Nanobody mutants against bacterial heat shock protein 15

The target was bacterial heat shock protein 15, given as: MTTIDATDAAVRLDRWLHATRWFKTRSIAVDAINNGRVEINGERAKPAKLVRTGDVLRIRRPPLVHEVVVTGLIERRVAAPLAQAQYAETAASIAARSRLEEQLALARVVEERRGGKLDRKDRRARERLKRSPDWAGNDGNPPT

The starting binder was a nanobody, numbered sequentially along its chain: EVQLVESGGGLVQAGGSLRLSCVASGITLDGKPLAWYRQPPGNERDWVATIVDDDTYYADSVKGRFTVSRDNAKNTLYLQMNSLEPEDTATYYCWDKTSKIWGQGTLVTVSS

Predicted structure:
């Protein structure tokens, strides 16, 4: 037994991300971690890295970034209300995400008023935002 | 040679208050997520509180009684503990989540 604690409660990062519905499958969570889209406490991690309560995660779904504090640990995927109870998004993260969503909505309105003159460029940008990798945004999973 | 030094622990009667300090050297605390943990005698280390910028997060067992804060100019993290109960008896540690450094801890004993 180490001097720190041999029995600290912890869950693998890839499993926690799947269990809390940040990613639709564990395999998708593993890919996101390996591509540098998930950090624990300011550092890139491996899928097997252990998550504990109190850890701060940064989860990237371009162009969105979510910063959450882990408040609970689960290993198996659960319904959205229980999944959302396992973390708290920081106020700064919520505000930044809301501002970006507003900017995207305004850009859509401006394009419609201009008659689509910048249509290809703006549409491609909007499509990249809507088609964020592997996160299940199309079926109404927790963050947009 | 990053060091975190906790202080402010001691013996206090139930219902009392203590303020813990954690002074860092070798790193700056500004811009880092910081936390307090505690280890009750013979038990696992439990999360107490986390501060990210100006936002604070607490374990359910301490909400409303404990307040985490920091003073970036003094490179110090604080834990104000009010309405202490015997179940709060533990060694308290501050933790810089970025560097993964633990302090030596400061013992808090709450008597009934």
């Amino acid at each position: 037994m180490t001097t720190i604690d041999a029995t600290d409660a912890a869950v693998r990062l890839d499993r926690w991300l799947h269990a809390t519905r940040w990613f639709k499958t564990r395999s998708i969570a593993v890919d996101a971690i390996n591509n540098g889209r998930v950090e624990i406490n300011g550092e890139r991690a491996k899928p097997a890295k252990l998550v504990r309560t109190g850890d701060v995660l940064r989860i990237r779904r371009p162009p969105l970034v979510h910063e959450v504090v882990v408040t609970g640990l689960i290993e198996r995927r659960v319904a959205a209300p229980l999944a959302q109870a396992q973390y708290a998004e920081t106020a700064a993260s919520i505000a930044a995400r809301s501002r970006l969503e507003e900017q995207l909505a305004l850009a859509r309105v401006v394009e419609e008023r201009r008659g689509g003159k910048l249509d290809r460029k703006d549409r491609r940008a909007r499509e990249r935002l809507k088609r964020s990798p592997d996160w299940a945004g199309n079926d109404g999973n927790p963050p947009t | 040679e990053v060091q975190l030094v906790e202080s402010g622990g001691g013996l206090v009667q139930a219902g009392g208050s203590l303020r813990l300090s954690c002074v860092a050297s070798g790193i700056t605390l500004d811009g880092k997520p910081l936390a307090w943990y505690r280890q009750p005698p013979g038990n696992e280390r439990d999360w107490v509180a986390t501060i990210v910028d100006d936002d604070t997060y607490y374990a359910d067992s301490v909400k409303g009684r404990f307040t985490v804060s920091r003073d970036n100019a003094k490179n110090t993290l604080y834990l104000q503990m009010n309405s202490l109960e015997p179940e709060d008896t533990a060694t308290y540690y501050c933790w810089d989540k970025t560097s993964k450094i633990w302090g030596q801890g400061t013992l808090v004993t709450v008597s009934s």

No experiments lie behind these structures and binding effects, which are all computational predictions.

The first mutant carried Y57E, in CDR2 of the binder. Its predicted affinity stood far below that of the running best, at this point the starting design. Tyr57 had rested against Val69, Ala88 and Thr90 of the target, whereas with glutamate the complex could not be modelled reliably. That patch is largely nonpolar and offers no positive partner, so the likely problem was the cost of taking a carboxylate out of water. The edit was dropped.

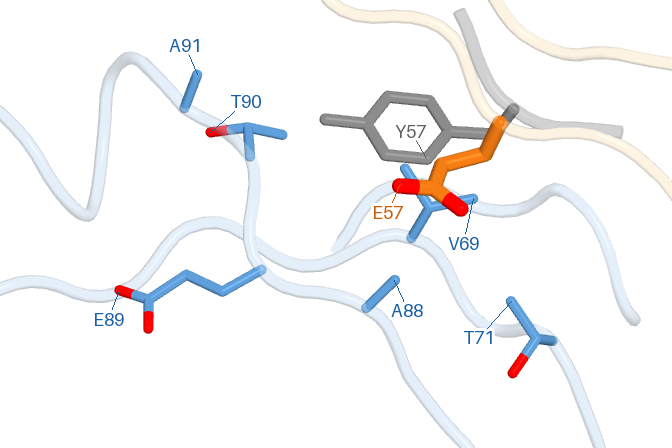
Y57E near the target's Val69, Ala88 and Thr90, with the old side chain in gray, the new one in orange and target residues in blue. Each close-up shows one of several predicted models, with close polar atoms joined by dashes; some don't hold up in repeat predictions, and the text doesn't count them.

The next mutant combined P33K in CDR1 with Y57G in CDR2. Predicted binding to the target was severely impaired. Pro33 had touched the target's Val56 and Tyr57 had covered the patch around Val69, but the double mutant had no dependable placement on the target. Lysine brought a charge toward a hydrophobic residue, and glycine left no side chain to cover the patch. Either could have been responsible, and neither was kept.

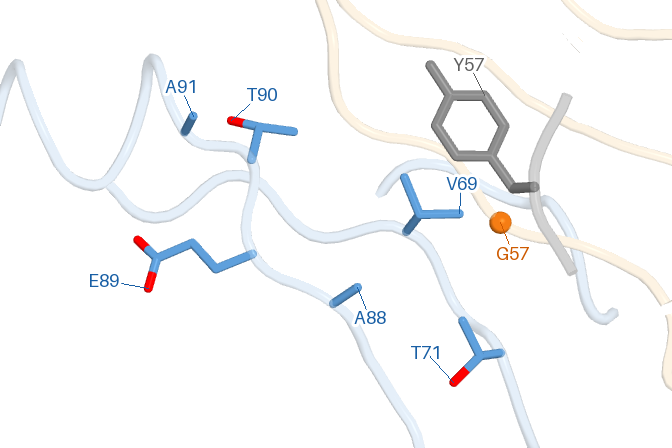
Y57G beside the target's Val69, Ala88 and Thr90.

V52I in CDR2 was paired with T98L in CDR3. As far as predicted binding went, the pair was about neutral. Val52 had sat against the target's Val56 and Thr90, while the larger isoleucine only grazed those residues and Val69. Thr98 had brushed the target's Asn41 and Glu43, and leucine there held no lasting contact. Elsewhere the binder's Lys100 gained a salt bridge to Glu43 and its Lys97 reached Val56, but Pro33 left Val56, and Tyr37 and Thr50 lost their hydrogen bonds to the target backbone. These gains and losses may have cancelled out. The running best stayed as it was.

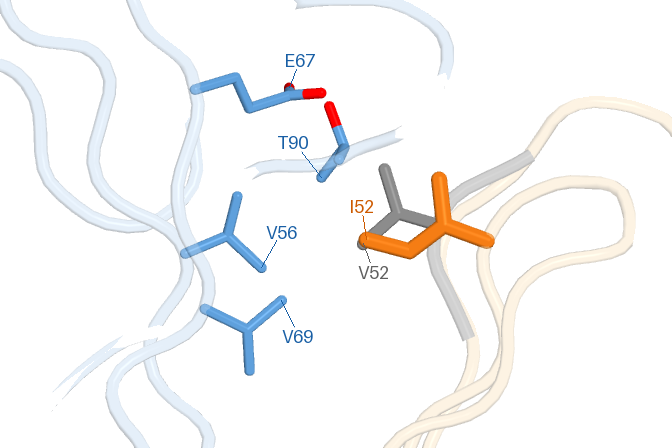
V52I among the target's Val56, Val69 and Thr90.

With V52K alone, the modelled grip on the target loosened sharply. Valine's contacts with the target's Val56 and Thr90 gave way to a complex with no trustworthy arrangement. Since isoleucine had been tolerated in the previous mutant, the site probably accepted a compact hydrocarbon side chain but not a long, charged one. Val52 was retained.

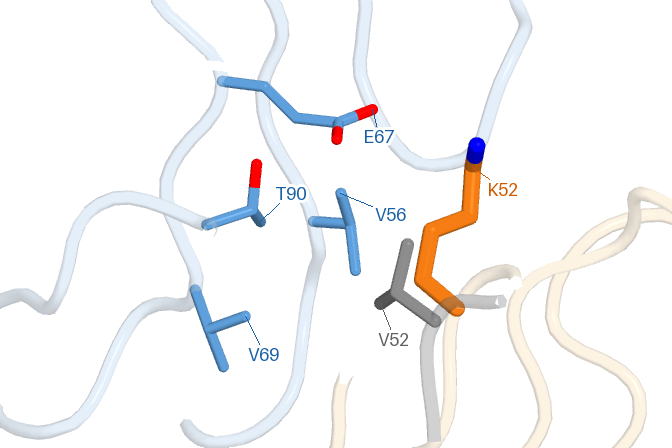
V52K with the target's Val56, Glu67, Val69 and Thr90.

The binder was then changed by Y57V, and what followed for predicted binding was a large enhancement. Valine kept the contacts with the target's Val69 and Ala88 and gave up the one with Thr90. Around it, the binder's Asp55 settled against Thr90, framework Trp47 reached Val69, and Lys100 formed a salt bridge with the target's Glu43. A wholly nonpolar side chain, free of tyrosine's hydroxyl, plausibly suited this patch better and let its neighbours seat more closely. This mutant became the running best.

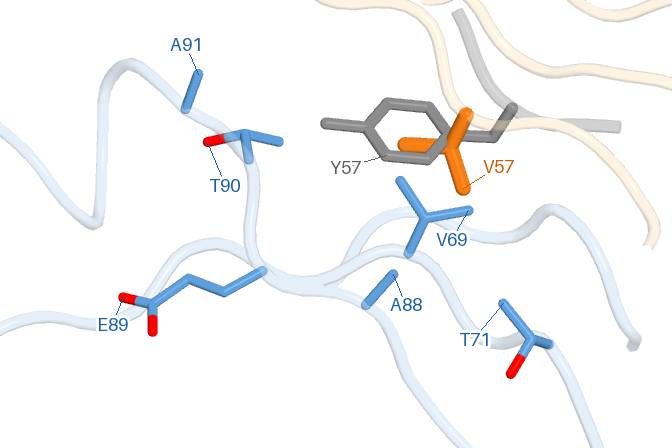
Y57V facing the target's Val69, Ala88 and Thr90.

After T28S in CDR1, predicted affinity stood about level with that of the running best. Neither threonine nor serine made a persistent contact with the target, so removing a methyl group here presumably left the interface undisturbed. The edit was not carried forward.

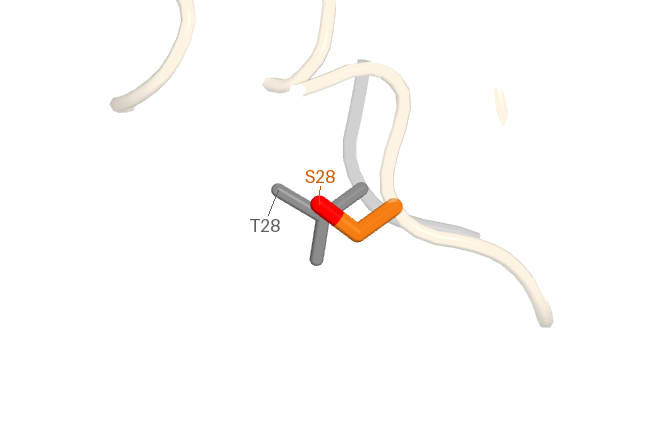
T28S, with no target residue close enough to be drawn.

Under D55G in CDR2, predicted binding was impaired. The binder's Asp55 had lain against the target's Thr90 and Ala91 and hydrogen-bonded to the backbone of Ala91 and Ala92, where a helix begins. Aspartate suits such a place, because its carboxylate can accept hydrogen bonds from the exposed amides of a helix's first turn. Glycine kept none of these contacts, which probably explained the decline. The salt bridge from the binder's Lys100 also disappeared, and its Asp53 came near the target's similarly charged Glu67. Aspartate stayed at position 55.

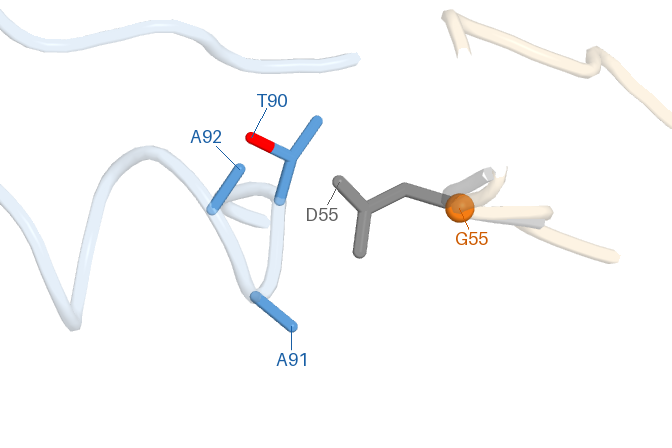
D55G next to the target's Thr90, Ala91 and Ala92.

The next mutant joined T50S in CDR2 to K100I in CDR3. For predicted binding, the combination was strongly detrimental. Serine preserved Thr50's hydrogen bond to the backbone of the target's Gly54 but, lacking the methyl group, no longer touched Val69. Lys100 had paired with the target's Glu43, though it also lay near the positive Lys49, and isoleucine engaged neither. The binder's Trp47 also came away from Val69, and its Lys97 from Gly54. Thinner cover over Val69 and the missing charge pair were both plausible causes, and this mutant could not separate them. Both edits were discarded.

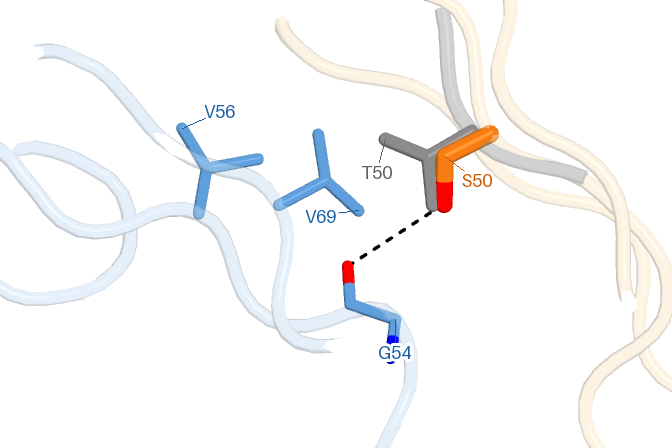
T50S by the target's Gly54, Val56 and Val69.

With K97L in CDR3, the computed grip on the target tightened. Lys97 had touched the target's Asn41, Gly54 and Asp55, making a hydrogen bond to the Gly54 backbone and a salt bridge to that aspartate. Leucine kept only the contact with Asn41. The binder's Tyr37 picked up the target's Ala6, while Lys100 lost its salt bridge to Glu43. The contacts alone did not explain the gain. One possibility is that lysine's polar bonds had not repaid the cost of partly burying its charge. The mutant, now carrying Y57V and K97L, became the running best.

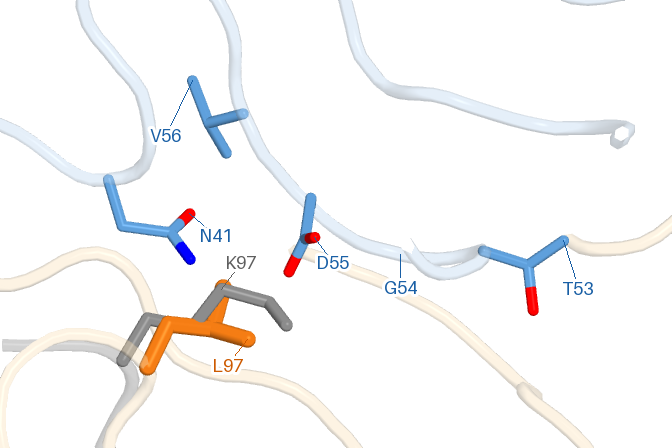
K97L with the target's Asn41, Gly54 and Asp55.

The binder was next changed by V57F, with essentially no net effect on predicted binding. Phenylalanine held valine's contacts with the target's Val69 and Ala88 and extended to Glu89 and Thr90. The binder's Val52 also touched Thr90, but its Asp55 lost the hydrogen bond to Ala92. Broader coverage thus brought no clear benefit. Because the site accepted a ring as readily as valine, tyrosine's earlier disadvantage seemed to lie in its hydroxyl more than its bulk. The running best kept Val57.

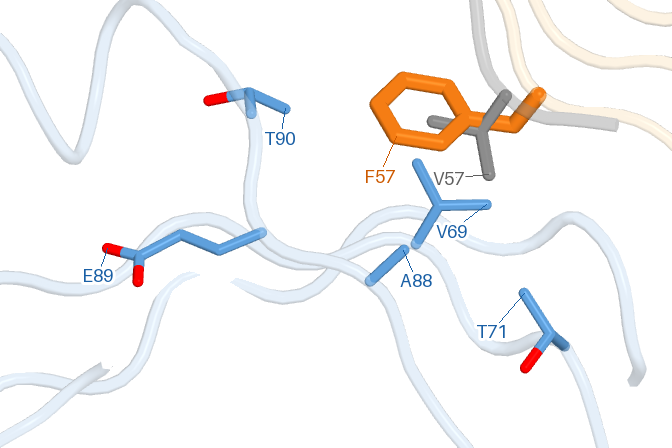
V57F over the target's Val69, Ala88, Glu89 and Thr90.

After S99G and I101N together, both in CDR3, predicted affinity stood roughly level with that of the running best. Neither position had a stable contact with the target before or after, which probably explained why a more flexible residue at one and a more polar residue at the other made so little difference. Neither edit was adopted.

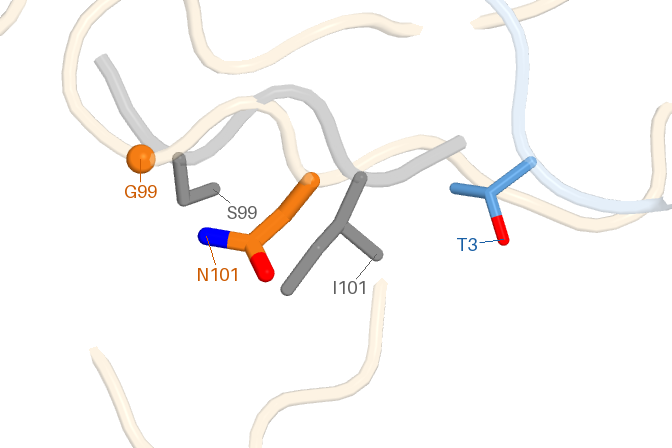
S99G and I101N, with the target's Thr3.

Under S99D, predicted binding was more or less preserved. Aspartate, like the serine it replaced, stayed clear of sustained contact with the target, so the added charge apparently had little to attract or repel. The running best was unchanged.

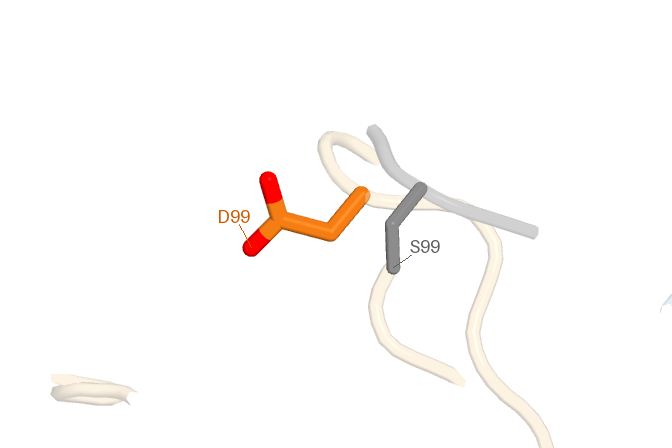
S99D, with no target residue near enough to be shown.

D55L in CDR2 came together with L97S in CDR3. As far as predicted binding went, the pair was detrimental. Leucine at 55 touched the target's Ala88 and Thr90 and removed a charge that had been close to Glu67, but it could not reproduce aspartate's hydrogen bonds to the backbone of Ala91 and Ala92. Serine at 97 still met the target's Asn41. The binder shifted on the target, and its Tyr37 lost contact with Ala6 and Thr7 along with its hydrogen bond to the Thr53 backbone. New contacts from the binder's Val52 to Thr90 and Trp95 to Asn41 evidently did not compensate, and its Asp53 moved close to the negative Glu67. The result agreed with D55G in suggesting a need for aspartate, although L97S may have shared the blame. Both edits were dropped.

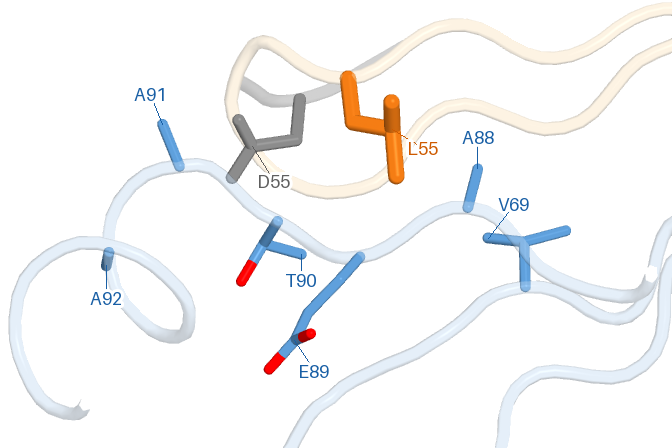
D55L near the target's Ala88, Thr90, Ala91 and Ala92.

With P33Y in CDR1 and V57F in CDR2, the modelled grip on the target tightened. Pro33 had by now been only skimming the target's Val56, whereas tyrosine lay against Asn41, Val56 and Glu67 and hydrogen-bonded to Glu67. Phe57 again spanned the target's Val69, Ala88, Glu89 and Thr90. The binder's Arg45 gained a backbone hydrogen bond with the target's Asp8, and Lys100 regained its salt bridge to Glu43. Val52 of the binder traded Val56 for Thr90, and Tyr37 left Ala6 and Thr7. V57F alone had been neutral on the same background, so the gain probably came from P33Y, whose ring could fill space while its hydroxyl found a partner, though cooperation between the edits was not excluded. Both were carried into the new running best.

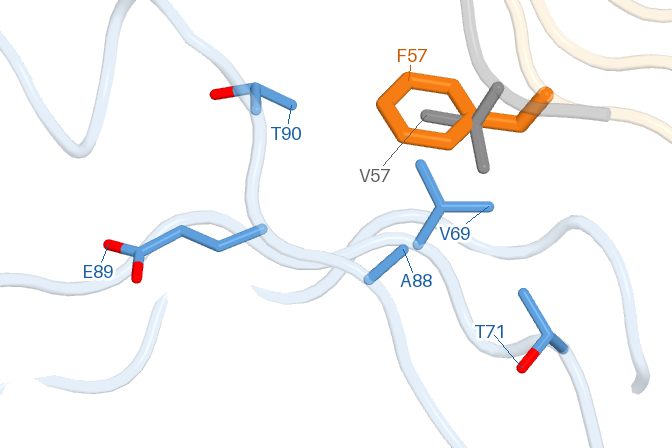
V57F against the target's Val69, Ala88, Glu89 and Thr90.

The binder was changed by K100R in CDR3, and predicted binding showed little net effect. Arginine maintained the salt bridge to the target's Glu43 without lysine's close approach to Lys49, while the binder's Arg45 lost its backbone hydrogen bond with Asp8. Either positive side chain appeared able to serve here, and Lys100 was kept.

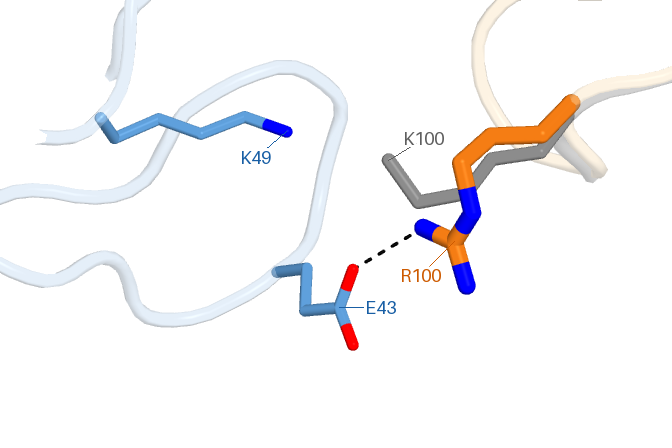
K100R with the target's Glu43 and Lys49.

The best design overall differed from the start by P33Y, Y57F and K97L. It was predicted to bind far better than the starting nanobody, through a confidently modelled interface. Its sequence was: EVQLVESGGGLVQAGGSLRLSCVASGITLDGKYLAWYRQPPGNERDWVATIVDDDTFYADSVKGRFTVSRDNAKNTLYLQMNSLEPEDTATYYCWDLTSKIWGQGTLVTVSS

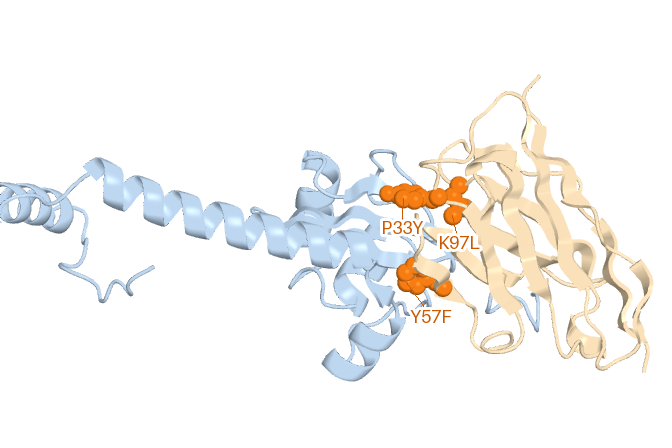
The final complex, with the target in pale blue, the binder in pale orange and the side chains that differ from the start as orange spheres.

Taken together, the predictions favored nonpolar cover for the target surface around Val56, Val69, Ala88 and Thr90. On the binder this meant valine or phenylalanine at 57 and a compact hydrophobic residue at 52, supported by Trp47 and Thr50 on Val69. They favored polar groups with well-placed partners: Asp55 at the helix beginning with the target's Ala91, Tyr37 and Thr50 on the backbone of Thr53 and Gly54, and probably Tyr33 reaching Glu67. In CDR3, leucine was preferred to lysine at 97 despite a lost salt bridge, and either lysine or arginine fitted at 100, opposite the target's Glu43. Binder positions 28, 99 and 101 made little difference in the edits tried. The predictions argued against glutamate at 57, lysine at 52 and removing the aspartate at 55, and, from paired edits only, against P33K with Y57G and T50S with K100I.